Substitutions in a minibinder against a Campylobacter excinuclease ATPase subunit

The binder covers a surface of the Campylobacter excinuclease ATPase subunit made up of an arginine-bearing strand, neighbouring loops, part of a helix and a hydrophobic stretch near the N-terminus.

Target sequence: MKRILAVLLLICSFSAAKDEFYEHDIASALESKFAKKYLLKDISLQFSKQTDEELEPVKSQRRSNKYRAVEEDSFGDAVKDPRENNYKESCEYVFVKVLVDLQTAAKNAGKNSVVNIQGNFKDKLLDSKDKFQCVVGNMATAVALKANLK

Starting binder, 93 residues: DEELEEAVKAFVAEMFDVDDDIELEVEVLDDGIILVYASNGERFVADEDGNIFMFDEDGNVKQKYDVEEQTVYEVKEDEEVNPYLDYYYNLFQ

A model of the two together, with the target as the first chain:
Amino acid sequence: MKRILAVLLLICSFSAAKDEFYEHDIASALESKFAKKYLLKDISLQFSKQTDEELEPVKSQRRSNKYRAVEEDSFGDAVKDPRENNYKESCEYVFVKVLVDLQTAAKNAGKNSVVNIQGNFKDKLLDSKDKFQCVVGNMATAVALKANLK
Amino acid sequence: DEELEEAVKAFVAEMFDVDDDIELEVEVLDDGIILVYASNGERFVADEDGNIFMFDEDGNVKQKYDVEEQTVYEVKEDEEVNPYLDYYYNLFQ
């Protein structure tokens, strides 16, 4: 009963869920506190499709409810509202975690790099060297990427 | 309890990106374990700590919601995520 209540507390909203698609700067994410903490140093990343060379494909996706909450001071005034910048922090967190998944796959395959990194949500492809896709739903922020191991 | 079951369905559907045309049914066990049946053959188990394991229709764990990280991630083929996964999957009969 208490454990079930804990799951319910994580489910915050009854609003009709509509996914919002955002694009955020890859450069900002790579300079973030998350990139500094989590990215592997020995596996290089190359964004946007550069070659049709036959290379091992890889993909990964994650969903998270972290870094999505409004933070308020003791008077009820918002000091941090993720909606004001299109959930940039949450998006950068998930993007970095997905990049680590891809780097880990490269390392486990004995490869040195993850190349041709592109956004890969179902019906929405994003091929960009500067931007990544982020999907913000009612309860979760998601990033899905595909790439090749080299 | 219908309210709890609907909350569990909503959470699983959102966090695991379950398609809108997939029906979910919830079974709450006495020890705090929650079973979720998806009409596509997928199965979800919430343990008493709040972790959730997603099994494909063949009984392979594919995704995990980690309560400490508050994230769903893809489980690798060789990753040992929980020593009780076979027990959990057998709860679905």

All structures and binding outcomes here are computational estimates, and none has been measured. Each mutant is compared with the baseline, the best design so far.

1. Q: Would you expect Val67Met to help this binder engage the target? A: Yes, it is predicted to help greatly. In this binder loop, valine makes no lasting contact, whereas methionine reaches target Ile4 and Leu8, probably because its long, flexible side chain suits that hydrophobic stretch. The binder shifts, bringing its Phe11, Glu14 and Met15 against target Met139, Ala140 and Asn65, respectively, while its Glu69 loses a hydrogen bond to target Tyr93. Met67 joins the baseline.

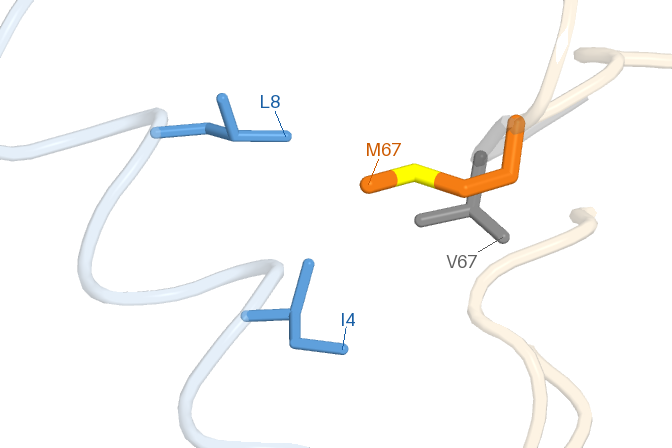
Val67Met with target Ile4 and Leu8, showing the old side chain in gray, the new one in orange and target residues in blue. Each close-up shows one of several predicted models, with close polar atoms joined by dashes; the text goes by what most predictions agree on, which may be fewer bonds.

2. Q: Is Val72Phe likely to be harmful to binding? A: Yes, it is predicted to be very harmful. Val72, in the binder's sixth strand, forms a backbone-to-backbone hydrogen bond with target Arg63. With phenylalanine, the binder cannot be placed reliably on the target. The bulky ring may leave the two strands too little room to pair. Valine stays.

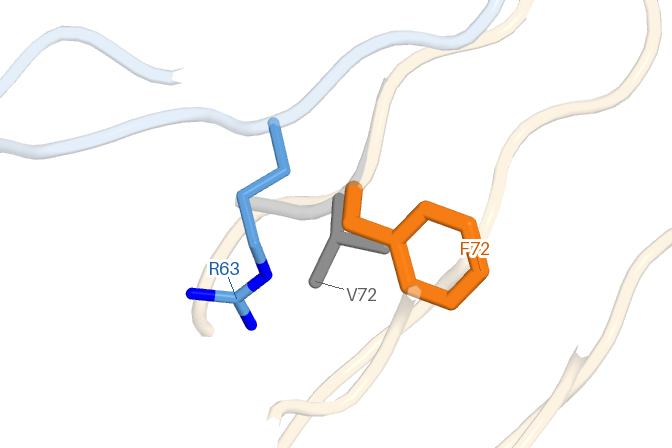
Val72Phe with target Arg63.

3. Q: Would Glu74Phe be a gain or a loss for binding? A: A predicted gain. Further along the sixth strand, glutamate only grazes target Gln61, whereas phenylalanine rests against it, plausibly because the ring offers a broader packing surface. Binder Phe11 also picks up contact with target Ile11, and binder Met67 with target Val7. Phe74 is carried forward.

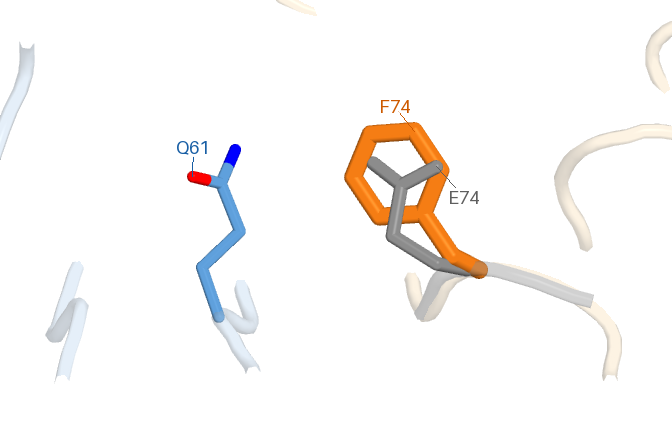
Glu74Phe with target Gln61.

4. Q: Suppose you are considering ordering the Glu14Leu mutant. Should it bind better or worse than the baseline? A: Worse; predicted binding drops. Glu14, in the binder's first helix, lies against target Asn138, Met139 and Ala140 and hydrogen-bonds to their backbone. Leucine's side chain cannot make such bonds, which probably explains the drop, and it keeps only the packing with Met139. The binder moves, gaining a hydrogen bond from its Met15 backbone to target Arg63 but losing the contacts with target Ile11 and Val7. Glutamate stays.

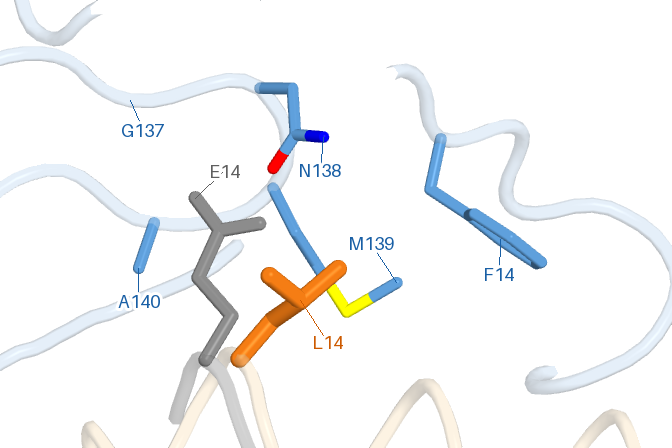
Glu14Leu with the target's Phe14, Gly137, Asn138, Met139 and Ala140.

5. Q: How would you describe the impact of Val72Pro on binding? A: Strongly negative, by prediction. No dependable model of the complex emerges. Proline lacks a backbone amide hydrogen and fits poorly in strands, so it probably disrupts the pairing that valine makes with target Arg63. The baseline is unchanged.

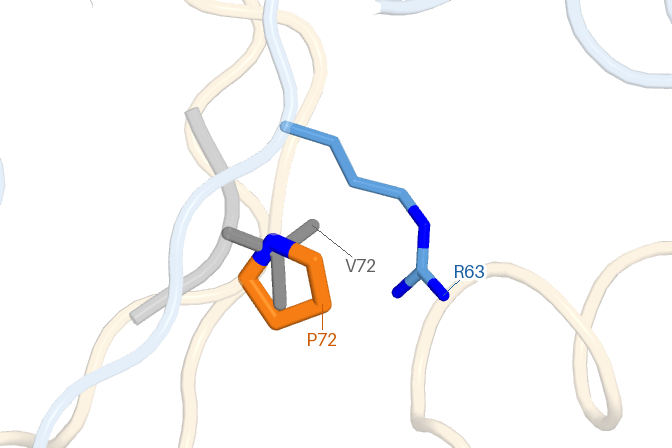
Val72Pro with target Arg63.

6. Q: Would you expect Glu14Tyr to help this binder engage the target? A: No, it is expected to hinder engagement severely. Tyrosine hydrogen-bonds to target Asp19 and lies against target Gly137, Met139 and Ala140. Of glutamate's bonds to the target backbone, however, it retains only the one to Asn138. Together with the leucine result, this suggests that the loop prefers a carboxylate able to accept several hydrogen bonds. Glutamate stays.

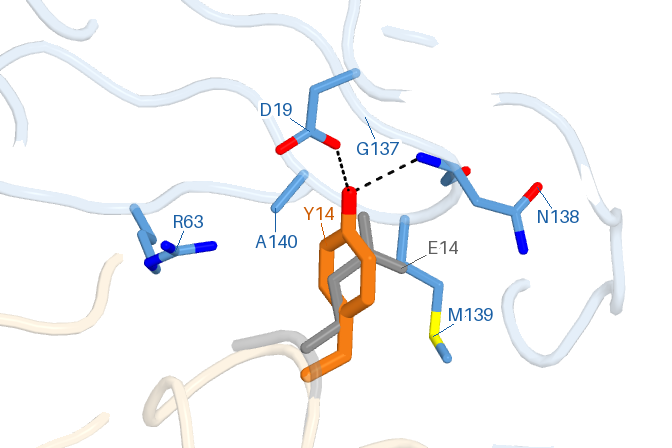
Glu14Tyr with target Asp19, Arg63 and Gly137 through Ala140.

7. Q: Is Thr71Arg likely to be harmful to binding? A: Yes, the predicted harm is large. Thr71, in the binder's sixth strand, hydrogen-bonds to target Arg62 and nestles against target Ser64 and Tyr93. The mutant has no trustworthy bound arrangement. A long, positive side chain may both crowd this site and repel Arg62. Threonine is retained.

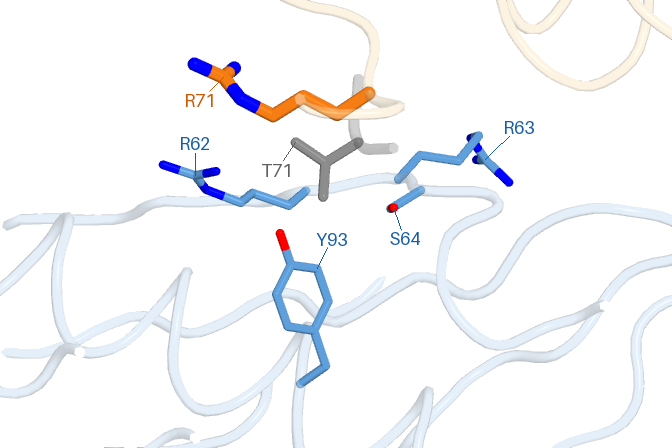
Thr71Arg with target Arg62, Arg63, Ser64 and Tyr93.

8. Q: Would Val28Trp be a gain or a loss for binding? A: Neither; predicted binding is about the same. At this position in the binder's first strand, neither side chain keeps contact with the target, so the added bulk apparently contributes nothing to the interface. The substitution is not kept.

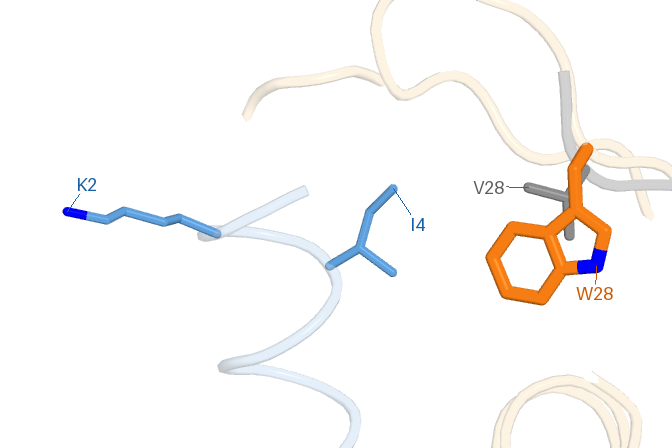
Val28Trp with target Lys2 and Ile4.

9. Q: Should the Glu69Pro mutant bind better or worse than the baseline? A: Much worse, according to the prediction. In the baseline, this binder loop residue forms salt bridges with target Arg62 and Lys97, and its backbone hydrogen-bonds to target Tyr93. With proline, the binder's placement becomes uncertain. Removing the charge, restricting the backbone or both could be responsible. Glutamate stays.

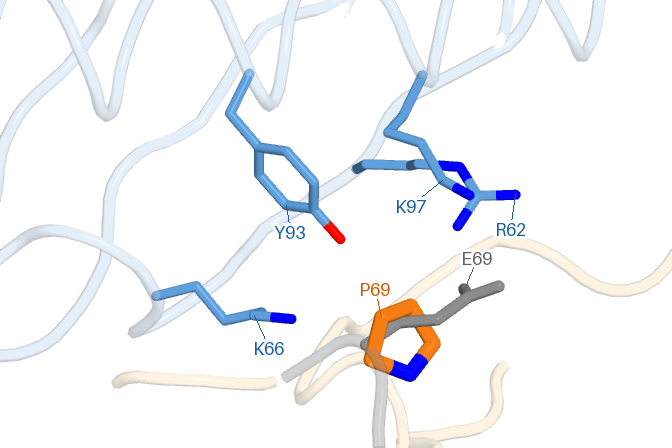
Glu69Pro with target Arg62, Lys66, Tyr93 and Lys97.

10. Q: How would you describe the impact of Met15Asn on binding? A: The computed impact is strongly negative. From the binder's first helix, Met15 touches target Ser64, Asn65 and Ala140, bridging two segments of the target. The mutant yields no reliable complex, perhaps because asparagine is too short and polar to fill that space. Methionine is retained.

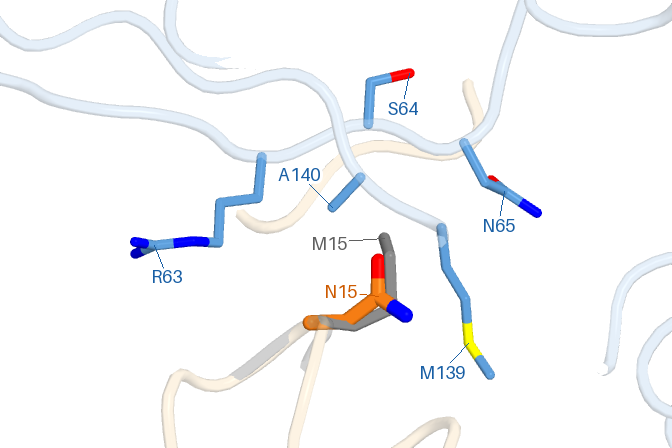
Met15Asn laid onto the baseline's pose, with target Arg63, Ser64, Asn65, Met139 and Ala140.

11. Q: Would you expect Leu29Phe to help this binder engage the target? A: No, it is predicted to hinder engagement greatly. Neither residue at this position in the binder's first strand has a stable contact with the target, yet the binder shifts. The contacts do not explain the result. Leucine stays.

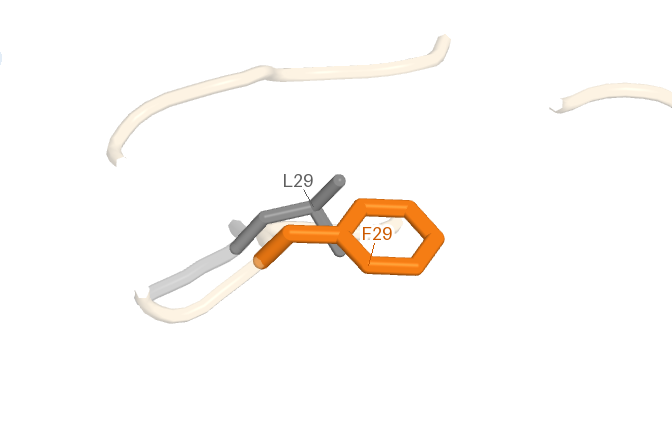
Leu29Phe, with no target residue near enough to draw.

12. Q: Is Glu48Asp likely to be harmful to binding? A: No, it is predicted to be roughly neutral. Glu48, in a binder loop, only brushes target Arg3, and the shorter aspartate has no persistent contact. The charge is preserved, and there seems to be little to lose. The baseline is unchanged.

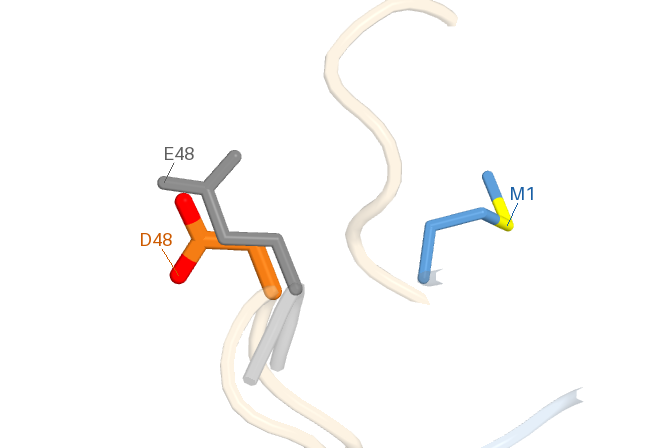
Glu48Asp with target Met1.

13. Q: Would Val72Ser be a gain or a loss for binding? A: A computed gain. Serine preserves valine's backbone pairing with target Arg63. Binder Glu14 adds contact with target Gly137, binder Met15 trades target Asn65 for Arg63, and binder Phe11 leaves target Ile11. Given the phenylalanine and proline results, a small residue with an ordinary backbone may let the strands settle together best. Ser72 joins Met67 and Phe74 in the baseline.

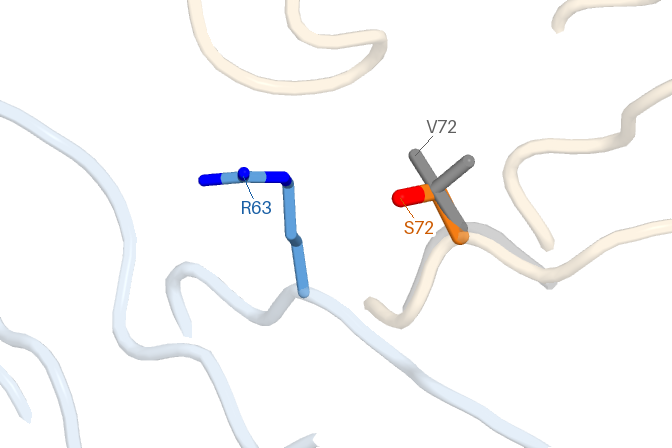
Val72Ser with target Arg63.

14. Q: If you order the Phe11Tyr mutant, should you expect better or worse binding than the baseline? A: Worse; modelled binding drops. Phe11, in the binder's first helix, sits against target Asn65 and Met139. Tyrosine keeps Met139, adds target Leu8 and hydrogen-bonds to Asn65 instead of packing against it. The contacts alone do not explain the drop, though the new bond may not repay the cost of taking a hydroxyl out of water. Phenylalanine stays.

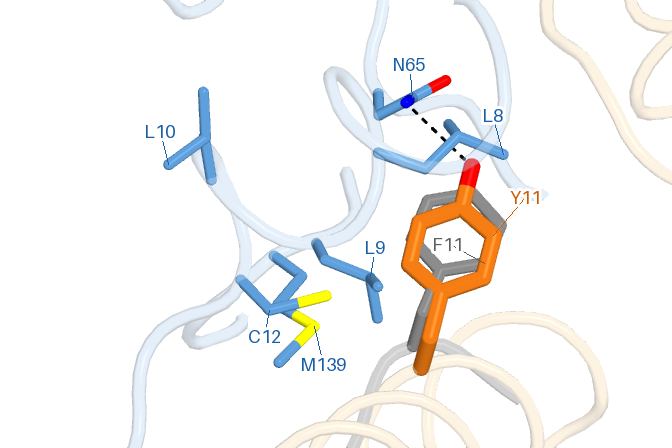
Phe11Tyr with target Leu8, Leu9, Leu10, Cys12, Asn65 and Met139.

15. Q: How would you describe the impact of Phe11Ser on binding? A: It is predicted to be strongly negative. Serine gives up the ring's packing with target Asn65 and Met139 and only skims target Leu8 and Met139. Binder Glu14 also loses contact with target Gly137. Taken with tyrosine, this suggests that the position needs both bulk and nonpolar character. Phenylalanine is retained.

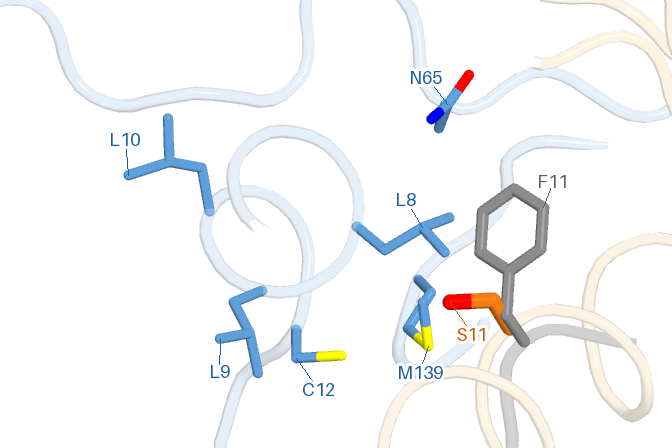
Phe11Ser with target Leu8, Leu9, Leu10, Cys12, Asn65 and Met139.

The best design overall carries Val67Met, Val72Ser and Glu74Phe, and is predicted to bind far better than the start, with a confidently modelled interface.

Final sequence: DEELEEAVKAFVAEMFDVDDDIELEVEVLDDGIILVYASNGERFVADEDGNIFMFDEDGNVKQKYDMEEQTSYFVKEDEEVNPYLDYYYNLFQ

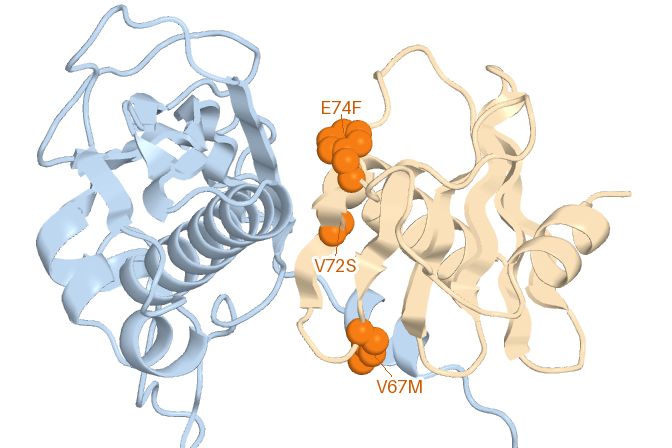
The final complex, with the target in pale blue, the binder in pale orange and the side chains that differ from the start as orange spheres.

The predictions favor a binder whose strand pairs with the target backbone, joining binder Gln70 to target Asn65 and binder position 72 to target Arg63. Small serine does best of the residues tried at 72. Nearby, they favor compact, hydrogen-bonding Thr71, aromatic Phe74 against target Gln61, and flexible, hydrophobic Met67, although the N-terminal contacts it first makes are not evident in the final interface. Acidic residues complement the target's positive charges: binder Glu69 meets target Arg62 and Lys97, and binder Asp17, untested here, meets target Arg63 and Lys122.

On the binder's first helix, the predictions favor nonpolar Phe11 and Met15 for packing, with the Glu14 carboxylate bonded to the target backbone from Asn138 to Ala140. They disfavor proline at binder positions 69 and 72, a bulky ring at 72, arginine at 71, polar replacements at 11 and 15, and loss of the carboxylate at 14. Even away from the interface, they favor keeping leucine over phenylalanine at binder position 29.